# Mutations in an antibody Fv against fumarase D

An exposed phenylalanine marks this site on fumarase D from Enterobacterales. It projects from a helix flanked by further nonpolar side chains and followed by a loop rich in charged residues.

Target sequence: MRMSEIETNQDIYHDACFVAGMCCMKLASEGGEINRERLAIELMRLLGTLIEKREECPPSLLFAIEQLRGEPDDEVGGESY

Starting Fv: VH: QVQLQQSRAELARPGASVKMSCKASGYTFTLYPIQWVKQRPGQALEWIGYIRPANGRTKNNQKFKDKATLTADKSSSTAYMQLSSLTSDDSAVYYCARASGHRDYWGQGTTLTVSS VL: DIVLTQSPAILSVTPGDSVSLSCRASQSIRVMIHWYQQRSHESPRLLITYKTLRASGIPSRFSGNGSGTDFTLNINSVETEDFGMYFCQQTLSYPYTFGGGTKLEIK

Co-folded model of the target and the binder:
Amino acid sequence: MRMSEIETNQDIYHDACFVAGMCCMKLASEGGEINRERLAIELMRLLGTLIEKREECPPSLLFAIEQLRGEPDDEVGGESY
Amino acid sequence: QVQLQQSRAELARPGASVKMSCKASGYTFTLYPIQWVKQRPGQALEWIGYIRPANGRTKNNQKFKDKATLTADKSSSTAYMQLSSLTSDDSAVYYCARASGHRDYWGQGTTLTVSS
Amino acid sequence: DIVLTQSPAILSVTPGDSVSLSCRASQSIRVMIHWYQQRSHESPRLLITYKTLRASGIPSRFSGNGSGTDFTLNINSVETEDFGMYFCQQTLSYPYTFGGGTKLEIK
């Protein structure tokens, strides 16, 4: 899959959903719990693999990581609760 | 084209509050966090925190916990930062930024000068 | 907080020289390091993200490498537009932190 062109925000969002969905299906096949933390970890592992192998990374993978990783604490409006 | 347009320079007295804005255009505002960064003259960048416009959740650098309040208005695609109890140490340029993938977008900066 | 230490603080070079800028983290930040350039009176601009990934539109003379704690930004054949400040940033843990910067200046 090639991600070399400049894409609209909608295209990047849809591709990010695809990558996240693939990671969800992988976690499901392994029988473990699927949650935000586990999904973010799988996406980060994929990123690390791509960096080690070839230095190219789809913009959608980075977008997915940035959406899912680093979840704020359990409060709304600026503070850890 | 993605743009982050920040509000004009502010001049304030010690003890006051200011609220600066960062208006986003050219992308879906709710898909990306907006980050805020402080830079005092000749100094390094400091991360203040970010806000997720979709749900209003924030993560703040503890150093700025009682100093900076981050909000966002989805209807106007605008993020805000309010700085309170101003001192001369708050004099700086403040940037908003959206970073994603292989691209980043920065506002032009809002200069705050706090003087007696 | 994770401390990022950049060295040298000032690097004086002639256009055409190749240089390396160092950023060391106080603990492993894995690949979560990003490099920014800031020219005088401008906003920062992303050069390298996630250790090695060049940002959109960044010339190939810029490259990044490193380990989990020792990172390098390389500029092969410095051009006149490259003079300015360079900052590293980690995004592994909150708060995100920046290094103190390296000023690249003309000799």

All structures and outcomes here are computed predictions, and binding has not been measured. Numbering is sequential along each chain rather than by an antibody scheme, and residues without a heavy-chain or light-chain label belong to the target.

## Phenylalanine in place of heavy-chain Tyr32, lysine in place of light-chain Leu53

Heavy-chain Tyr32 in CDR-H1 rests against Phe63, and light-chain Leu53 in CDR-L2 covers Cys57 and Leu62. The double mutant ranks lower than the starting design. Its placement is uncertain; a charge on a nonpolar patch may be costly, but neither mutation is isolated.

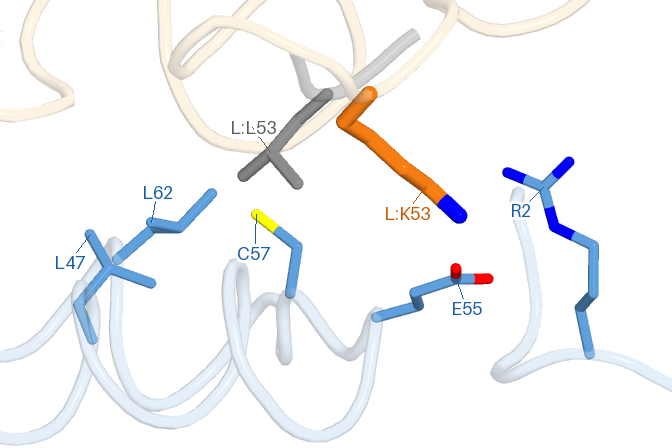
Lysine (orange) in place of light-chain Leu53 (gray), with target residues including Cys57 and Leu62 in blue. These views use one predicted model apiece and draw its polar contacts as dashes; the text follows the consensus of the predictions, so the two can differ.

## Glycine in place of heavy-chain Tyr32

This mutation removes the ring that meets Phe63. It is predicted to be beneficial and is carried forward. The glycine backbone hydrogen-bonds to Gln67, replacing a bond from heavy-chain Leu31, and heavy-chain His102 gains a bond to the Cys57 backbone. Losing the side chain probably lets the loops settle differently against the target.

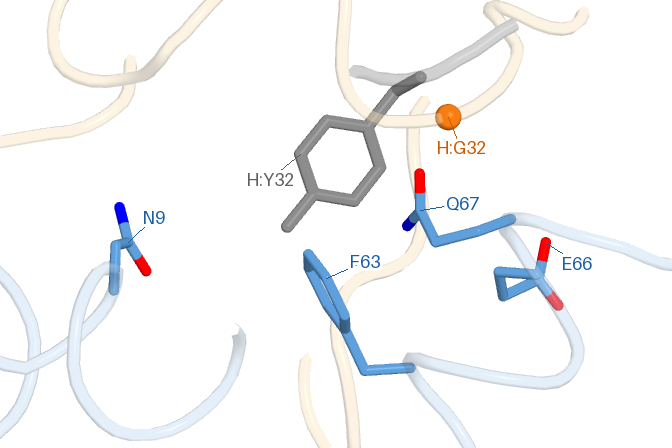
Glycine in place of heavy-chain Tyr32, with Phe63, Glu66 and Gln67.

## Phenylalanine in place of light-chain Val31

The small CDR-L1 valine contacts Ile51. The mutant ranks higher and becomes the best design so far. Its ring spans Met44, Leu47, Gly48, Ile51 and Tyr81, probably burying more nonpolar surface where Gly48 leaves room on the helix.

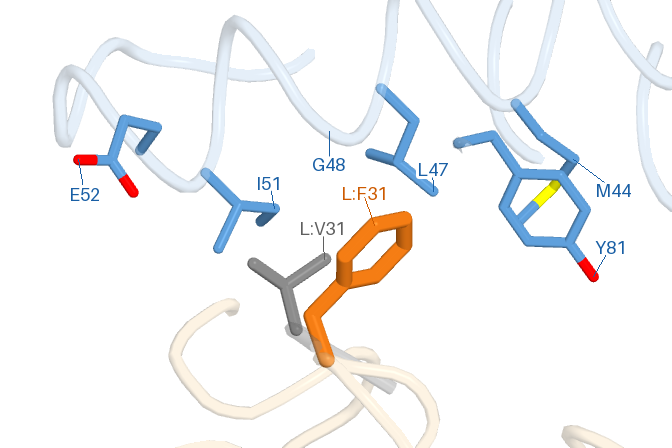
Phenylalanine in place of light-chain Val31, with Met44, Leu47, Gly48 and Ile51.

## Histidine, methionine and lysine in place of heavy-chain Tyr50, Arg98 and Gly101

The CDR-H2 tyrosine hydrogen-bonds to the Gly70 backbone. In CDR-H3, the arginine grazes Phe63, and the glycine skims Ile12, Pro59, Leu62 and Phe63. The calculation strongly disfavors this mutant, and no reliable pose emerges. Lysine may crowd a nonpolar surface, though either other mutation could contribute.

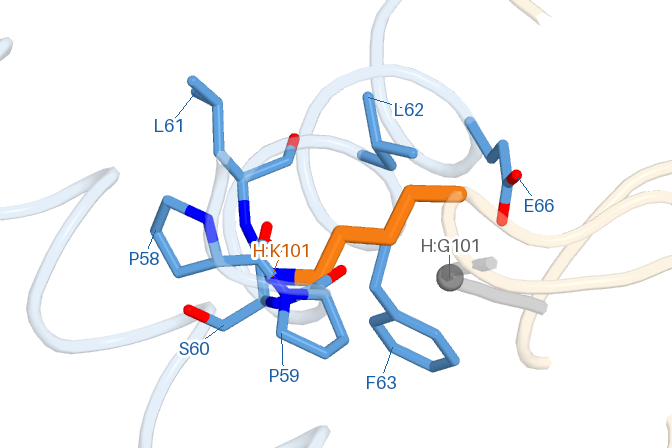
Lysine in place of heavy-chain Gly101, overlaid on the earlier pose, with Pro59, Leu62 and Phe63.

## Valine in place of heavy-chain Leu31

This CDR-H1 leucine lies against both Tyr13 and Phe63. With valine, the Fv is predicted to bind much more weakly. Valine keeps only Phe63, and the pose shifts: heavy-chain Gly26 loses its bond to Asn9, while heavy-chain Arg57 meets Pro72. The shorter side chain seems unable to bridge the two rings.

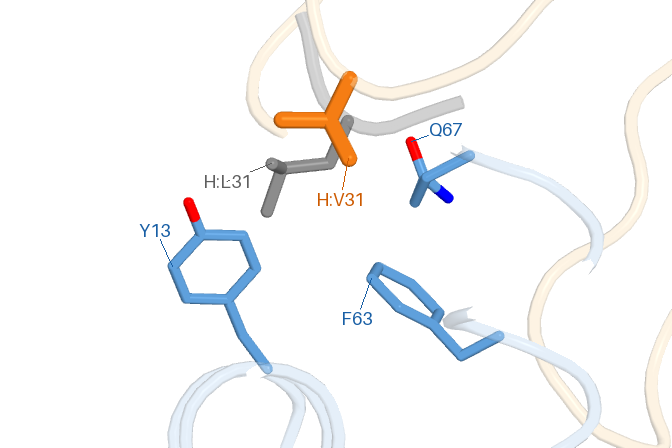
Valine in place of heavy-chain Leu31, with Tyr13 and Phe63.

## Asparagine in place of heavy-chain Arg52

Although close to the like-charged Arg36, this CDR-H2 arginine hydrogen-bonds to the backbones of Glu66, Gln67 and Arg69 and forms a salt bridge with Glu71. The mutant ranks far lower and cannot be placed with confidence. Asparagine, short and uncharged, probably cannot sustain that network.

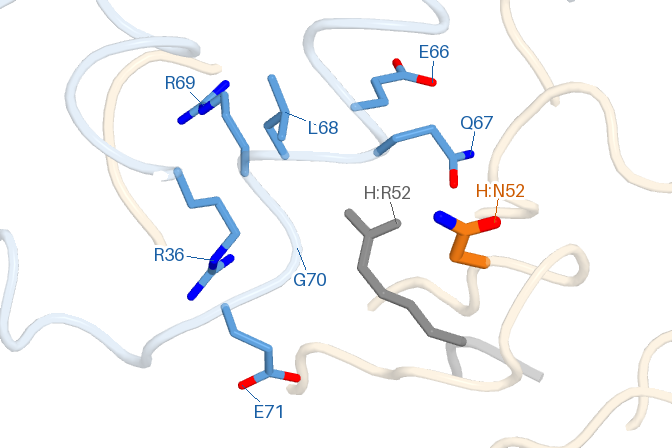
Asparagine in place of heavy-chain Arg52, with Arg36 and Glu66 through Glu71.

## Isoleucine and serine in place of heavy-chain Leu31 and Lys59, proline in place of light-chain Ser56

The leucine bridges Tyr13 and Phe63, the CDR-H2 lysine leans on Glu71, and light-chain Ser56 makes no consistent contact. Together the mutations are predicted to be deleterious. Isoleucine retains both rings, the new serine only brushes Glu71, and proline makes no lasting contact. Reduced packing may matter, as may the new proximity of heavy-chain Arg57 to the positive Arg36.

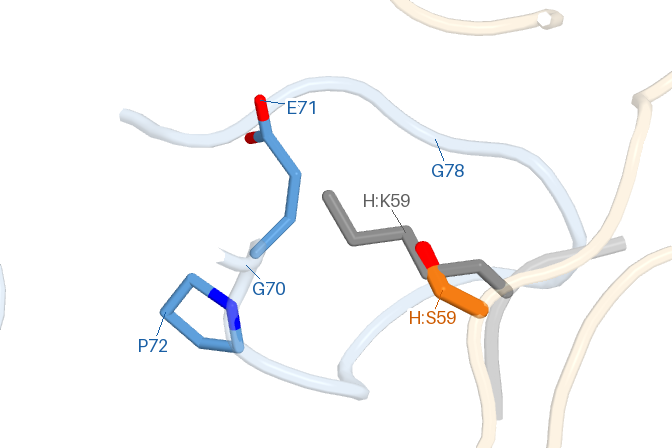
Serine in place of heavy-chain Lys59, with Glu71 and Pro72.

## Leucine in place of light-chain Tyr94

This CDR-L3 tyrosine lightly contacts Gly70, Glu71 and Glu75. The mutation is predicted to be roughly neutral and is not retained. Leucine makes no stable contact, suggesting that the ring contributes little in this design.

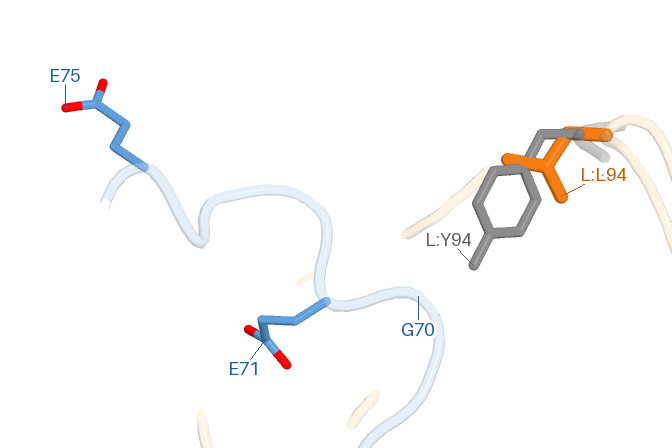
Leucine in place of light-chain Tyr94, with Gly70, Glu71 and Glu75.

## Aspartate in place of heavy-chain Asn55, leucine and isoleucine in place of light-chain Phe31 and Leu53

The CDR-H2 asparagine grazes Glu71, the phenylalanine covers the patch around Gly48, and light-chain Leu53 meets Ile51, Cys57 and Leu62. This combination ranks far lower, with no dependable pose. Repulsion between aspartate and Glu71 and poorer light-chain packing are both plausible.

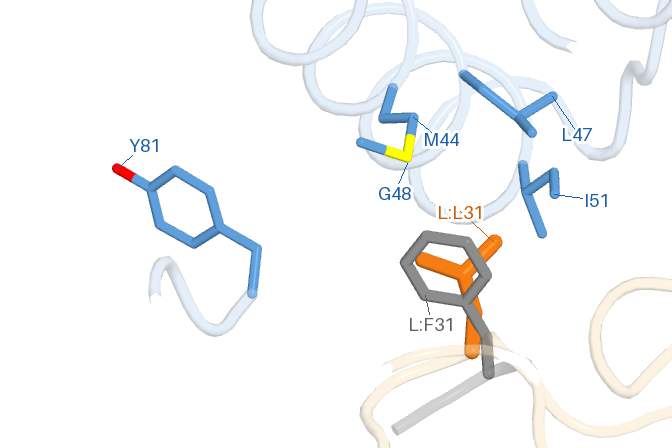
Leucine in place of light-chain Phe31, with Met44, Gly48 and Ile51.

## Lysine and asparagine in place of heavy-chain Arg52 and Arg103, isoleucine in place of light-chain Thr52

Heavy-chain Arg52 holds its network of backbone bonds, heavy-chain Arg103 has no persistent contact, and the CDR-L2 threonine brushes Ile51. Much weaker binding is predicted, and the new contacts are uncertain. Lysine keeps the charge but may not reproduce arginine's spread of hydrogen bonds, although its effect is not isolated.

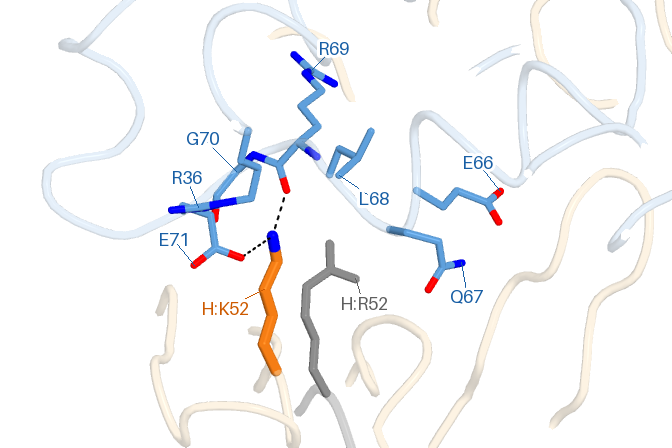
Lysine in place of heavy-chain Arg52, with Glu66, Gln67, Arg69 and Glu71.

## Isoleucine in place of light-chain Tyr50

This CDR-L2 ring sits on Leu47 and Leu62. Its replacement is strongly disfavored by the calculation. Isoleucine reaches both leucines and Cys57, but the Fv moves, and heavy-chain Gly26, Ala99 and His102 lose their respective interactions with Asn9, Glu66 and Cys57. The tyrosine may help set the orientation of both chains.

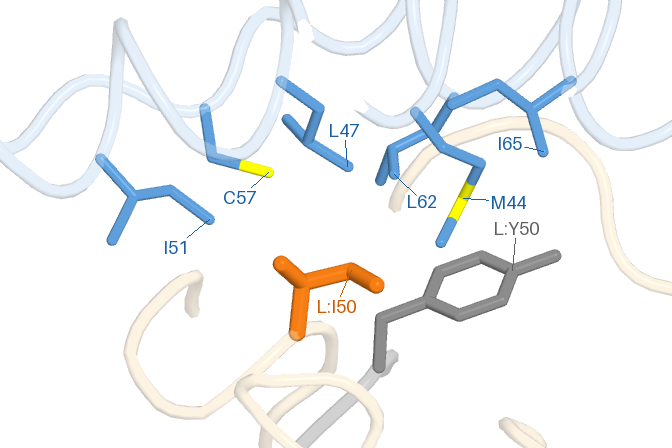
Isoleucine in place of light-chain Tyr50, with Leu47, Cys57 and Leu62.

## Glutamine in place of heavy-chain Arg52, histidine in place of light-chain Phe31

The arginine bonds to the target backbone and Glu71, while the phenylalanine covers the Gly48 patch. The pair of mutations is predicted to be highly deleterious, leaving the pose unresolved. Glutamine lacks the charge and histidine is more polar, so both regions may suffer.

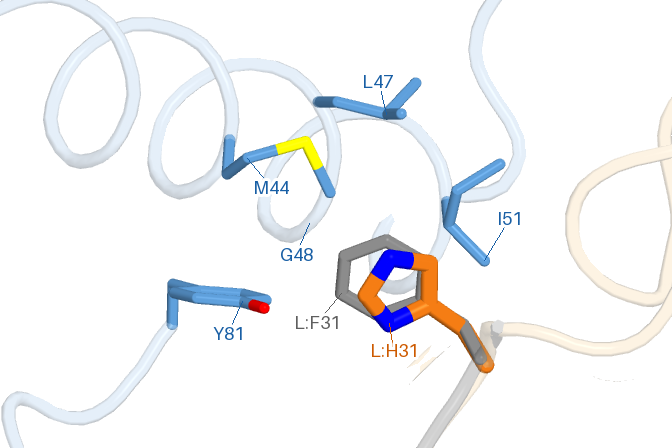
Histidine in place of light-chain Phe31, overlaid on the earlier pose, with Met44, Leu47 and Ile51.

## Methionine, phenylalanine and lysine in place of heavy-chain Leu31, Asn55 and Arg103

The leucine contacts Tyr13 and Phe63, the asparagine just reaches Glu71, and the arginine has no regular target partner. The mutant ranks far lower. Methionine keeps both aromatic contacts, the other new residues make no steady contact, and heavy-chain Gly26 loses its bond to Asn9. These small differences do not explain so large a drop.

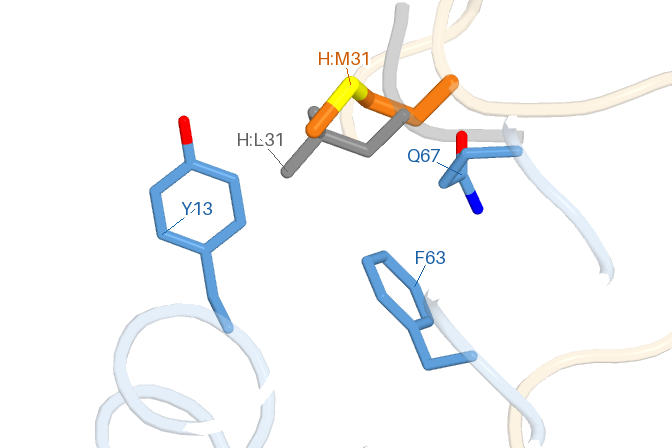
Methionine in place of heavy-chain Leu31, with Tyr13 and Phe63.

## Tryptophan and tyrosine in place of heavy-chain Leu31 and Ser100, leucine in place of light-chain Met32

Heavy-chain Leu31 spans Tyr13 and Phe63, the CDR-H3 serine skims Ile12 and Phe63, and the CDR-L1 methionine meets Met44. This mutant is predicted to bind more tightly, and all three mutations are kept. Tryptophan and the new leucine retain their predecessors' partners. Tyrosine lies against Asn9, Ile12 and Phe63 and hydrogen-bonds to Asn9, which loses its bond to heavy-chain Gly26. The larger rings probably cover this surface more fully, but no single mutation can be credited.

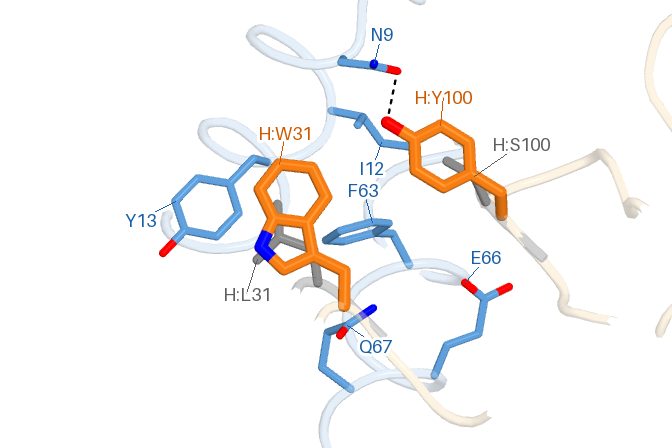
Tryptophan and tyrosine in place of heavy-chain Leu31 and Ser100, with Asn9, Ile12, Tyr13 and Phe63.

## Lysine and threonine in place of heavy-chain Pro33 and Gly101

The CDR-H1 proline grazes Glu66, and the glycine makes only glancing contact with Ile12, Pro59, Leu62 and Phe63. Favored by the calculation, this mutant becomes the best design so far. Lysine lies along Glu66 and hydrogen-bonds to the Arg69 backbone, while threonine packs against Ile12 and Pro59. Heavy-chain Tyr50 and light-chain Tyr94 gain bonds to the Glu71 backbone. Either mutation, or both, may help by filling a loosely packed region.

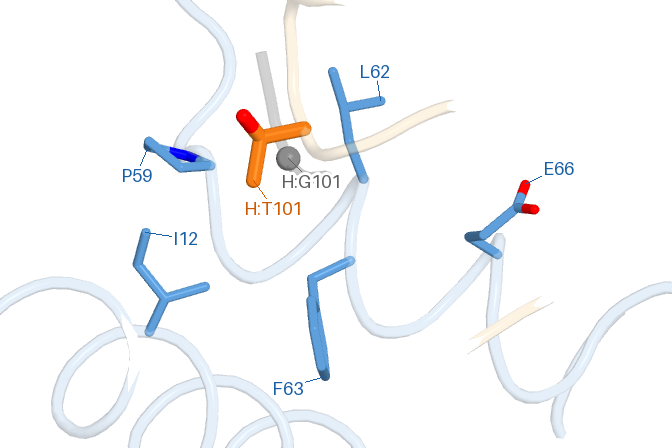
Threonine in place of heavy-chain Gly101, with Ile12, Pro59, Leu62 and Phe63.

## Histidine in place of heavy-chain Lys59, serine and alanine in place of light-chain Phe31 and Lys51

Heavy-chain Lys59 now rests on Pro72, the phenylalanine covers the Gly48 patch, and light-chain Lys51 brushes Ile51. The mutant ranks far lower and has no well-defined pose. Serine would probably leave the nonpolar patch uncovered, though the other mutations may share the cost.

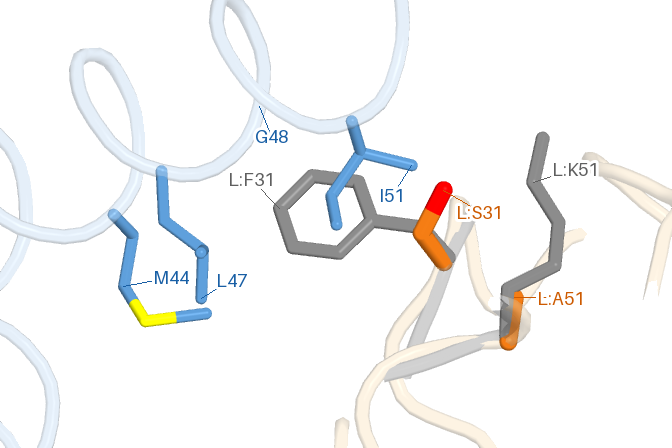
Serine and alanine in place of light-chain Phe31 and Lys51, overlaid on the earlier pose, with Met44, Gly48 and Ile51.

## Final design and target preferences

The best design overall ranks far higher than the start and has a confidently predicted interface. It carries heavy-chain Trp31, Gly32, Lys33, Tyr100 and Thr101, with light-chain Phe31 and Leu32.

Final Fv: VH: QVQLQQSRAELARPGASVKMSCKASGYTFTWGKIQWVKQRPGQALEWIGYIRPANGRTKNNQKFKDKATLTADKSSSTAYMQLSSLTSDDSAVYYCARAYTHRDYWGQGTTLTVSS VL: DIVLTQSPAILSVTPGDSVSLSCRASQSIRFLIHWYQQRSHESPRLLITYKTLRASGIPSRFSGNGSGTDFTLNINSVETEDFGMYFCQQTLSYPYTFGGGTKLEIK

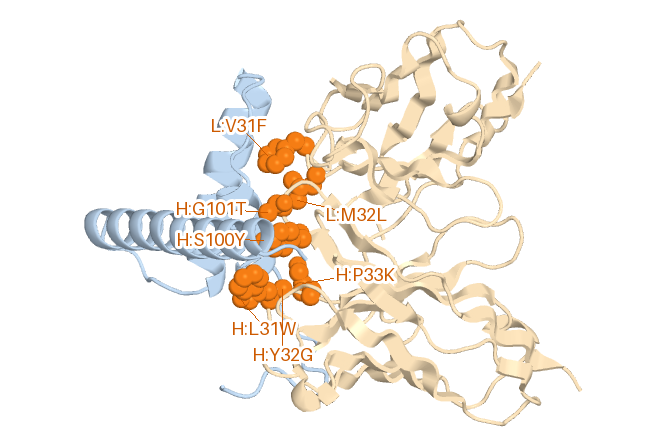
The final complex, with the target pale blue, the Fv pale orange and mutated side chains as orange spheres.

The predictions favor broad coverage of two nonpolar surfaces. Around Tyr13, Phe63 and Pro59, this comes from large aromatics at heavy-chain positions 31 and 100, a compact threonine at 101 and histidine at 102. Across Met44, Leu47, Ile51 and Leu62, it comes from aromatics at light-chain positions 31 and 50, with leucines at 32 and 53.

They also favor hydrogen bonds along Glu66 through Glu71. Heavy-chain Arg52 is central despite the nearby Arg36, supported by heavy-chain Gly32, Lys33 and Tyr50, while the backbones of light-chain Thr91 and Leu92 hold Arg69.

The clearest changes to avoid, each disfavored alone, are valine at heavy-chain 31, asparagine at heavy-chain 52 and isoleucine at light-chain 50. Combined mutants argue more tentatively against other replacements of heavy-chain Arg52, smaller or more polar residues at light-chain 31, and lysine facing nonpolar surface at light-chain 53 or heavy-chain 101.